Designing a minibinder against a Flavobacteriaceae special sigma factor

The binder covers a helical surface in the C-terminal part of the target, a special sigma factor from Flavobacteriaceae. That surface is rich in leucine, isoleucine and phenylalanine, with polar and charged residues alongside. The binder has 65 residues in three helices, and the first two lie against the target. All structures and outcomes here are computed rather than measured, so the predicted effects on binding may be mistaken.

Target sequence: MITTEFPYKDVQTYLNATGVLETGTAEEITQARKVFRKLYLQQYQKRRYNKTHINISISFSKKEKEVMQKLAIENGKKLARFLKDIALDYAKDSAGNVKAPTNTKNFIEIKRLLSLSYDIVEMLHFENSYSELQQSYEELLHLFKQLETLLEPIK

Starting binder: NMDEEEMKEIFFLLIKAEEILEKVDPEAQRLLKKLIKILYGEFSGNGDEEEVEKFIKKYREFIKQ

Each new design is made from the best so far, called the working design, and compared with it. We begin with the starting binder in that role.

In the binder's first helix, Glu9 rests on the target's Leu150 and Leu14 on the target's Leu147. Do Glu9→Leu and Leu14→Met gain or lose affinity? They lose a great deal of predicted affinity, and the design has no dependable placement on the target. Flexible methionine may fit less snugly than leucine, but either substitution could be responsible.

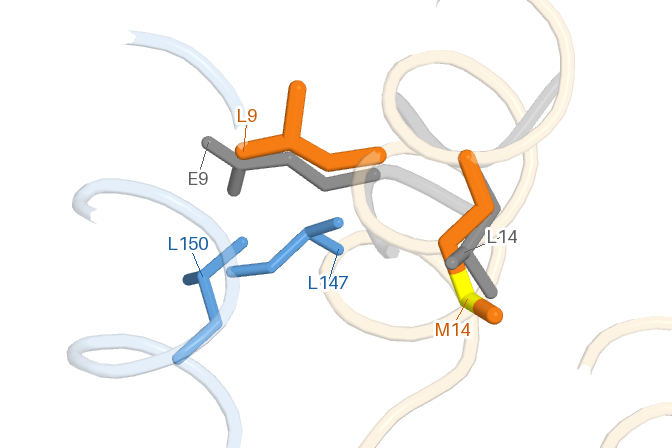
Leu14→Met and Glu9→Leu near target Leu147 and Leu150, with old side chains gray, new ones orange and target residues blue. Each close-up shows one of several predicted models, with close polar atoms joined by dashes; the text counts only contacts that most of the models share.

The next design combines Ala17→Phe, Leu21→Phe, Ala28→Ser and Leu35→Arg. Ala17 grazes the target's Leu140, Leu143 and Phe144, Leu21 meets Leu140, Ala28 meets Ile120, and Leu35 sits against Ile110, Leu113 and Leu114. Do these substitutions impair binding? Yes, predicted binding is severely impaired, with no reliable complex. Two new rings may crowd the area around Leu140, while arginine brings a charge into a nonpolar patch.

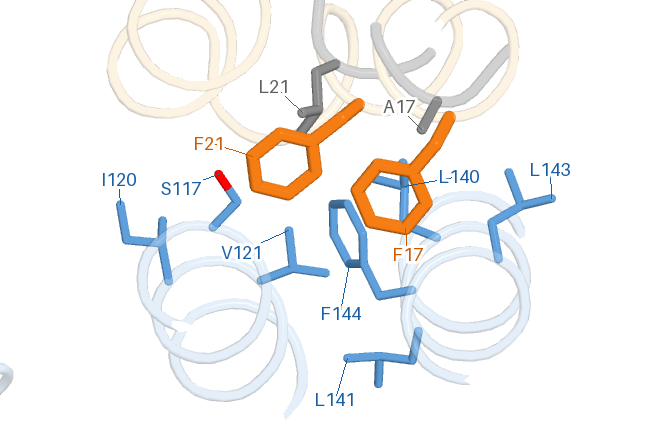
Ala17→Phe and Leu21→Phe beside target Leu140, Leu143 and Phe144.

Binder Leu13 lies on the target's Leu147, and Leu35 on the Ile110 patch. Is it true that Leu13→Tyr with Leu35→Phe binds less tightly? It is true by a wide margin in the prediction, which finds no convincing arrangement. Both replacements are largely hydrophobic, so size and shape may be the difficulty.

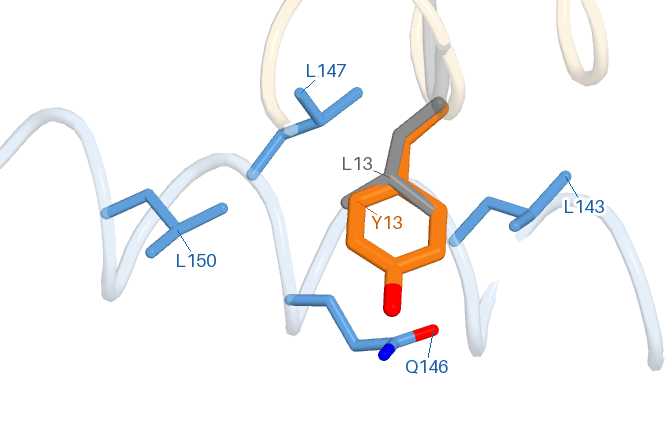
Leu13→Tyr among target Leu143, Gln146, Leu147 and Leu150.

Binder Lys16 forms a salt bridge with the target's Glu139 and leans on Leu143, while Glu42 hydrogen-bonds to Asn103 and Asn106 and touches Phe107. Ala17 is near Leu140, and Lys23 just brushes Leu133. If we make Lys16→Val, Ala17→Ser, Lys23→Arg and Glu42→Phe, do we lose affinity? Yes, predicted affinity falls sharply, and the binder's position becomes uncertain. Valine and phenylalanine cannot supply the old polar interactions, which may account for part of the loss.

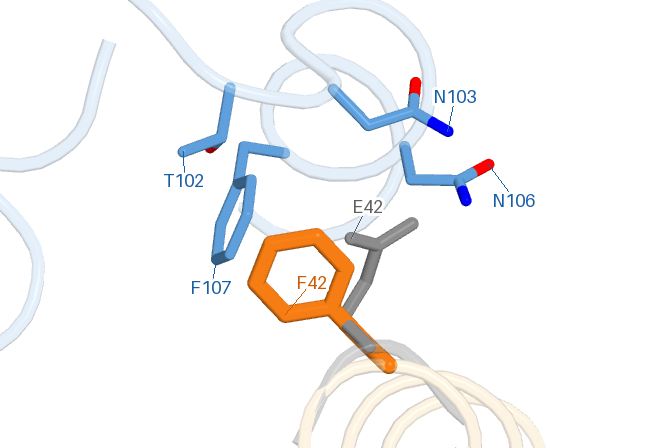
Glu42→Phe beside target Asn103, Asn106 and Phe107.

Leu32, in the binder's second helix, contacts the target's Phe144, whereas Glu49 in the third has no lasting contact. Should we expect Leu32→Ile and Glu49→Asp to leave binding intact or change it? They change predicted binding greatly for the better, and this becomes the working design. Ile32 keeps Phe144 and also reaches Ser117, while Asp49 stays off the target. Isoleucine branches closer to the backbone and may fill this space better, although a contribution from Asp49 cannot be excluded.

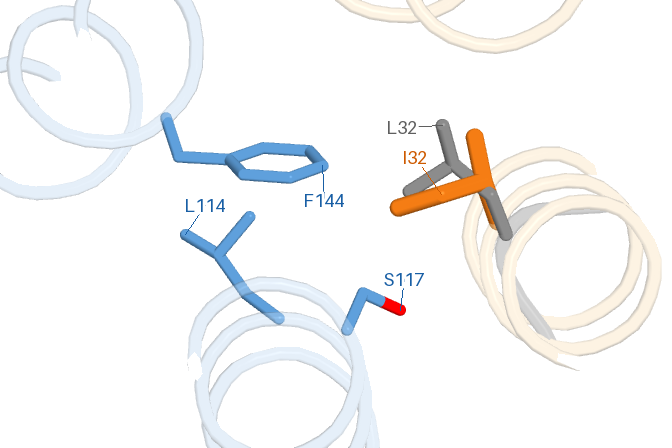
Leu32→Ile with target Leu114, Ser117 and Phe144.

Binder Lys16 still pairs with the target's Glu139, and Ala17 only skims the nearby hydrophobic residues. Do Lys16→Leu and Ala17→Val enhance binding? No, predicted binding is essentially unaltered, and neither is kept. Leu16 retains Leu143 without the salt bridge, and Val17 now presses on Leu140, Leu143 and Phe144. Elsewhere, the binder's Ala28 backbone gains a hydrogen bond to Ser117, while its Leu13 loses touch with Gln146. Added packing may offset what is lost, and the salt bridge appears dispensable in this setting.

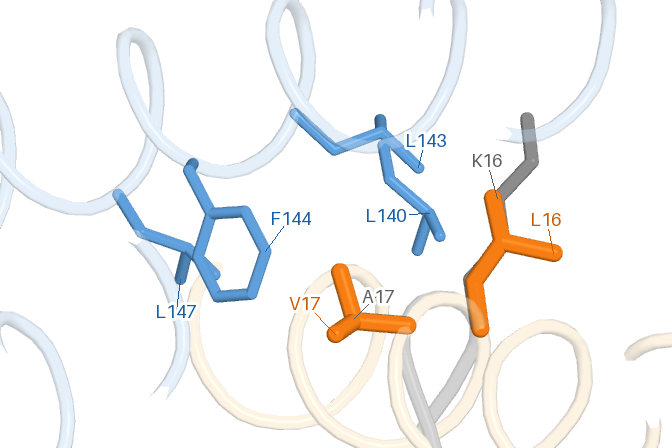
Ala17→Val and Lys16→Leu against target Leu140, Leu143 and Phe144.

In the working design, Leu13 touches the target's Gln146 and Leu147, and Ile32 touches Ser117 and Phe144. Does making Leu13→Ile and Ile32→Leu gain or lose affinity? It loses heavily in the prediction, leaving no trustworthy complex. Reversing the earlier substitution at 32 may cost its extra packing. Yet the starting binder had a defined interface with Leu32, so isoleucine may also be a poor shape at 13.

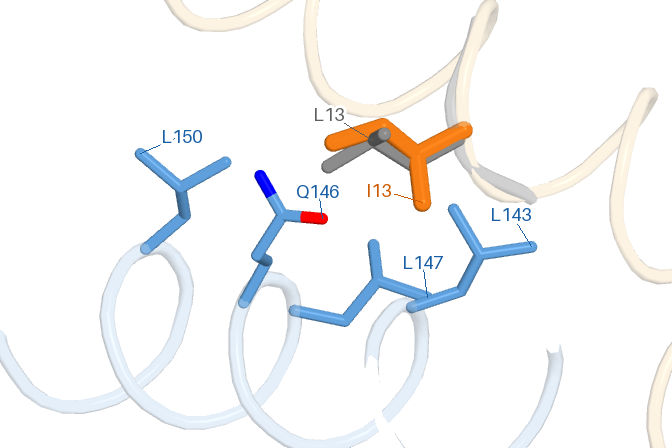
Leu13→Ile near target Gln146, Leu147 and Leu150.

Another design carries Met2→Phe, Glu18→Tyr, Leu31→Lys and Gly47→Ser. Met2 touches the target's Ile154 and Leu31 lies across Leu113 and Leu116, while Glu18 and Gly47 make no regular contact. Is binding impaired? Yes, predicted binding is much weaker, with no clear docking position. A charged lysine against two leucines is a plausible cause, though the other substitutions could contribute.

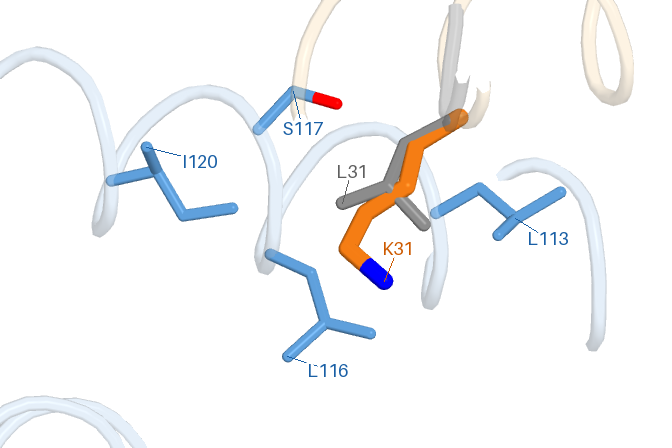
Leu31→Lys facing target Leu113, Leu116 and Ile120.

Binder Ile20 sits on the target's Glu139 and Leu140. Lys34 forms a salt bridge with Glu109, rests on Leu113 and lies near the like-charged Arg112. Is it true that Ile20→Phe with Lys34→Ile binds less tightly? Yes, far less tightly by prediction, and the model cannot settle on a placement. Isoleucine removes a possible repulsion but also the salt bridge, and the ring at 20 may be too bulky.

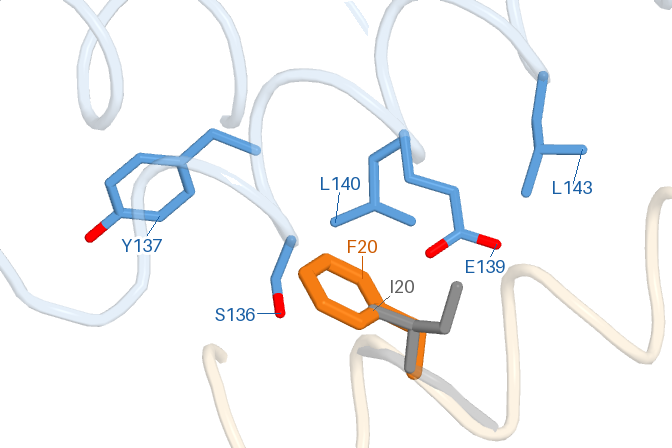
Ile20→Phe near target Ser136, Glu139 and Leu140.

Binder Asn1 grazes the target's Lys99, Ile10 meets Leu150 and Leu151, Leu14 meets Leu147, and Leu21 meets Leu140. If we make Asn1→Ile, Ile10→Val, Leu14→Val and Leu21→Glu, do we lose affinity? Yes, the computed loss is large, and no credible complex emerges. The shorter valines may leave gaps, and glutamate is an unpromising partner for a leucine.

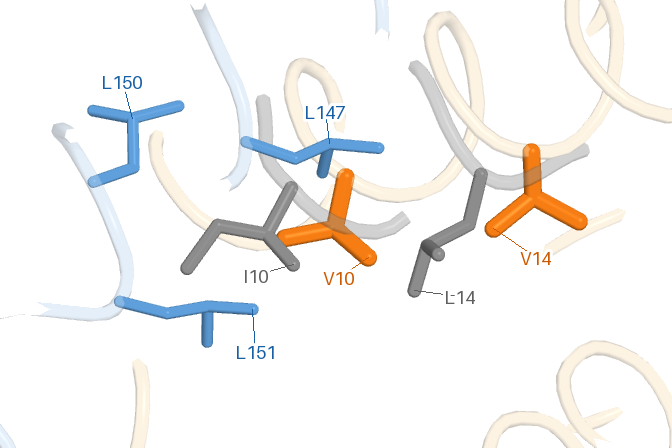
Ile10→Val and Leu14→Val opposite target Leu147, Leu150 and Leu151.

Now take Leu14→Tyr, Lys34→Tyr, Leu35→Met and Leu39→Val. The old residues contact, respectively, the target's Leu147, Glu109 and Leu113, the Ile110 patch, and Phe107 and Ile110. Should we expect binding to hold or change? It is predicted to change much for the worse, with the binder's placement unresolved. Reshaping three packing leucines while removing a salt bridge probably disturbs the fit.

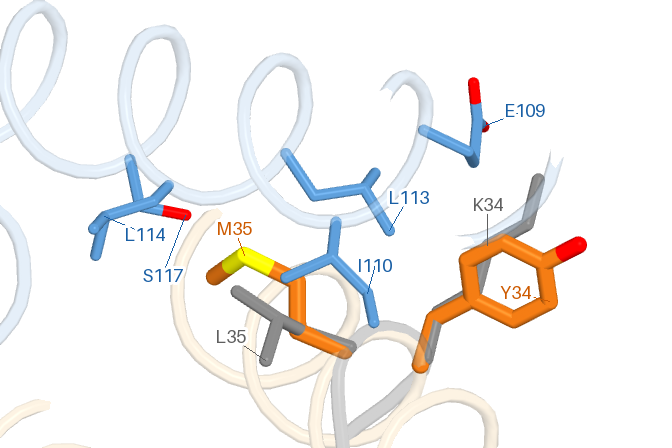
Leu35→Met and Lys34→Tyr beside target Glu109, Ile110, Leu113 and Leu114.

Binder Leu14 contacts the target's Leu147, Ile20 contacts Glu139 and Leu140, and Ala28 contacts Ile120. Glu42 hydrogen-bonds to Asn103 and Asn106. Do Leu14→Val, Ile20→Glu, Ala28→Asn and Glu42→Tyr enhance binding? No, they greatly reduce predicted binding and yield no dependable structure for the pair. Among several possible causes, Glu20 would put a negative charge beside the target's Glu139, and Asn28 a polar group against Ile120.

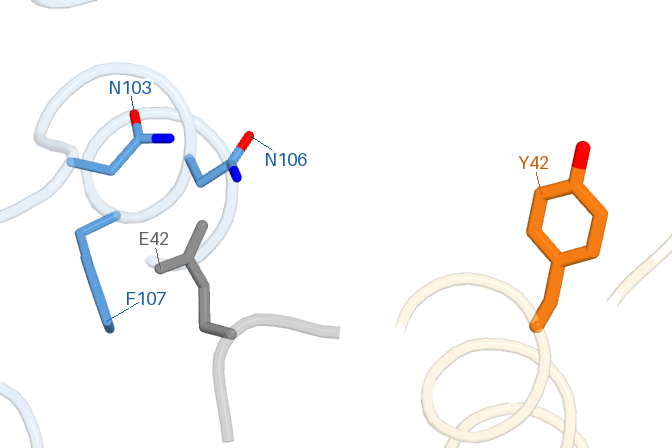
Glu42→Tyr next to target Asn103, Asn106 and Phe107.

Binder Lys23 brushes the target's Leu133, Glu27 touches Ile120, Leu31 covers Leu113 and Leu116, and Glu42 bonds with the two asparagines. Do Lys23→Gln, Glu27→Gln, Leu31→Met and Glu42→Pro gain or lose affinity? They lose much of the predicted affinity, and where the binder sits is unclear. Proline is a natural suspect, since it cannot make glutamate's side-chain hydrogen bonds and tends to disrupt helices, but it is not tested alone.

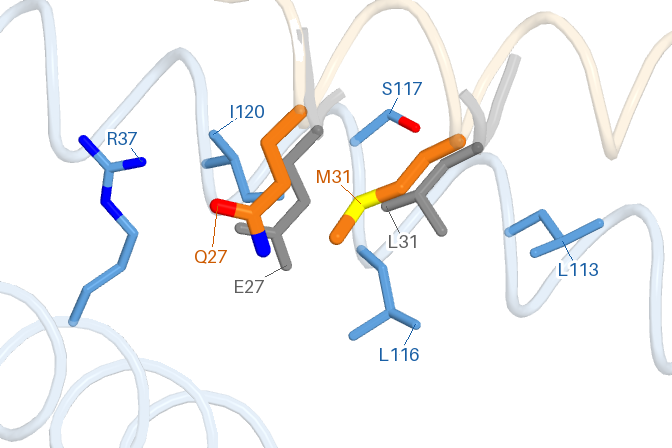
Leu31→Met and Glu27→Gln near target Leu113, Leu116 and Ile120.

Consider Glu18→Tyr, Glu19→Met and Lys23→Asn in the binder's first helix, with Phe62→Ile in the third. Only Lys23 keeps any contact with the target, a faint one with Leu133. Do they impair binding? No, they improve predicted binding, and this becomes the working design. Asn23 still only grazes Leu133 and the others form no lasting contact, so the contacts do not explain the gain. Tyr18 also appeared in the design with Lys31, which suggests it was not the main problem there.

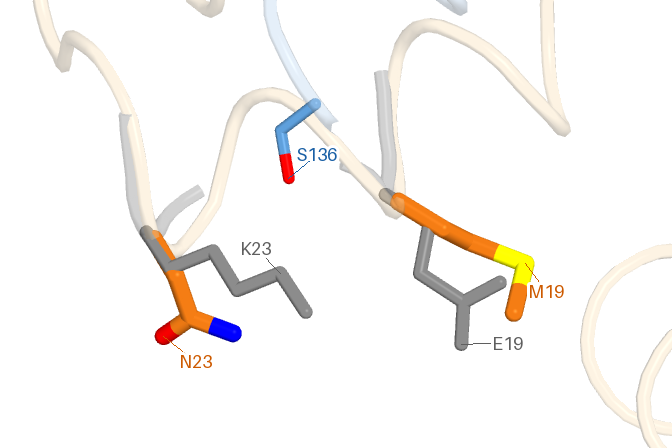
Lys23→Asn and Glu19→Met, with target Ser136.

Binder Ile32 rests on the target's Ser117 and Phe144, and Leu35 on Ile110, Leu113 and Leu114. Is it true that Ile32→Ala with Leu35→Asp binds less tightly? It is, and the predicted drop is large. Ala32 no longer holds contact with the target, and Asp35 keeps Ile110 and Leu113 but loses Leu114. The salt bridge from binder Lys34 to Glu109 also disappears. The likely costs are a gap at 32 and a charge amid hydrophobic side chains at 35.

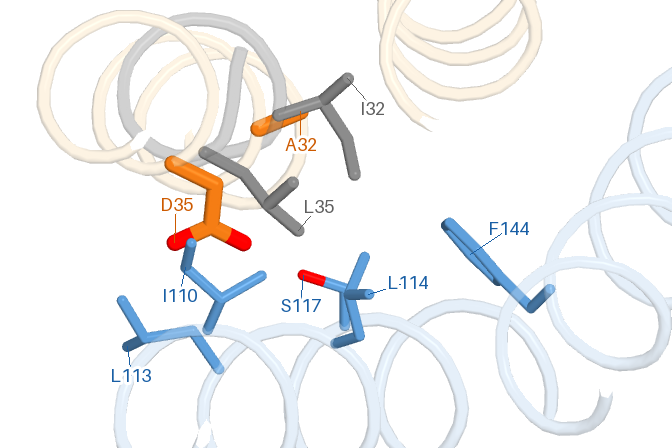
Leu35→Asp and Ile32→Ala with target Ile110, Leu113, Leu114, Ser117 and Phe144.

Binder Lys16 pairs with the target's Glu139, and Ala28 touches Ile120. If we make Lys16→Asp and Ala28→Val, do we lose affinity? No, predicted affinity is about the same, and the working design stays. Asp16 keeps Leu143 but sits near the like-charged Glu139. Val28 extends its packing to Ser117 and Val121, and binder Asp25 and Glu27 gain salt bridges to the target's Arg37. These gains may balance the repulsion.

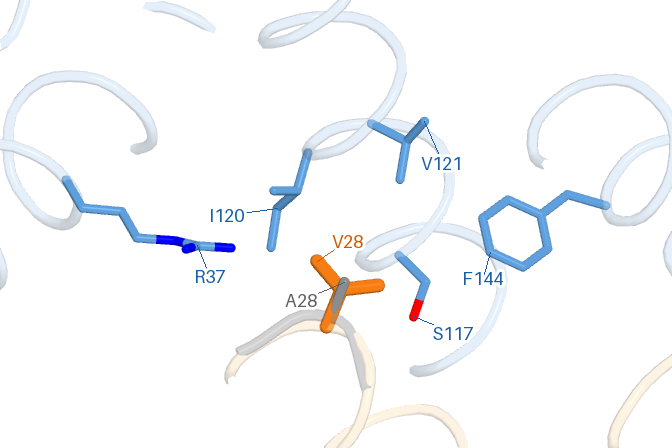
Ala28→Val among target Ser117, Ile120 and Val121, with Arg37 also shown.

The best design overall carries Leu32→Ile, Glu49→Asp, Glu18→Tyr, Glu19→Met, Lys23→Asn and Phe62→Ile. It is predicted to bind far better than the starting binder, with a confidently modelled interface.

Final binder: NMDEEEMKEIFFLLIKAYMILENVDPEAQRLIKKLIKILYGEFSGNGDDEEVEKFIKKYREIIKQ

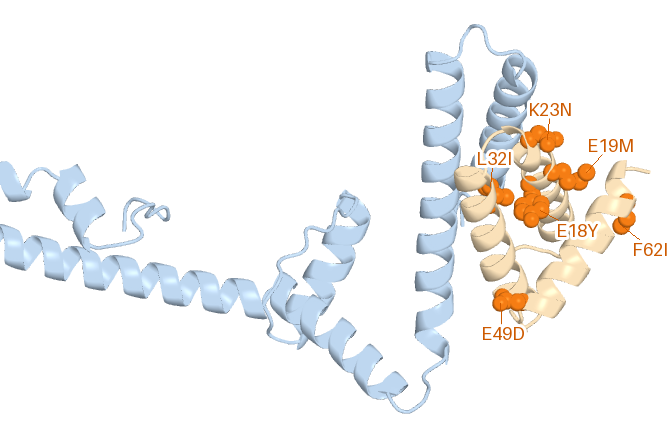
The final complex, with the target pale blue, the binder pale orange and side chains that differ from the start as orange spheres.

For this target, the predictions favor closely fitted aliphatic side chains on both contacting helices. In the binder's first helix, Ile10, Leu13 and Leu14 cover the target's Leu147, Leu150 and Leu151, while Ile20, Leu21 and Val24 gather around Leu140. In the second, Leu31, Leu35, Ile38 and Leu39 cover the stretch from Phe107 to Leu116, and isoleucine is the favored choice at 32, against Ser117 and Phe144.

At the polar edge, the predictions favor keeping binder Lys34 opposite Glu109 and Glu42 beside Asn103 and Asn106. Position 16 is more forgiving, and the small residues at 17 and 28 can grow to valine, though without a net predicted gain in the pairs tried. The predictions argue against charges, aromatic rings or shorter side chains in place of the packing leucines and isoleucines, and against proline at 42. Because every design changes several residues at once, these preferences are firmer as a pattern than at any single position.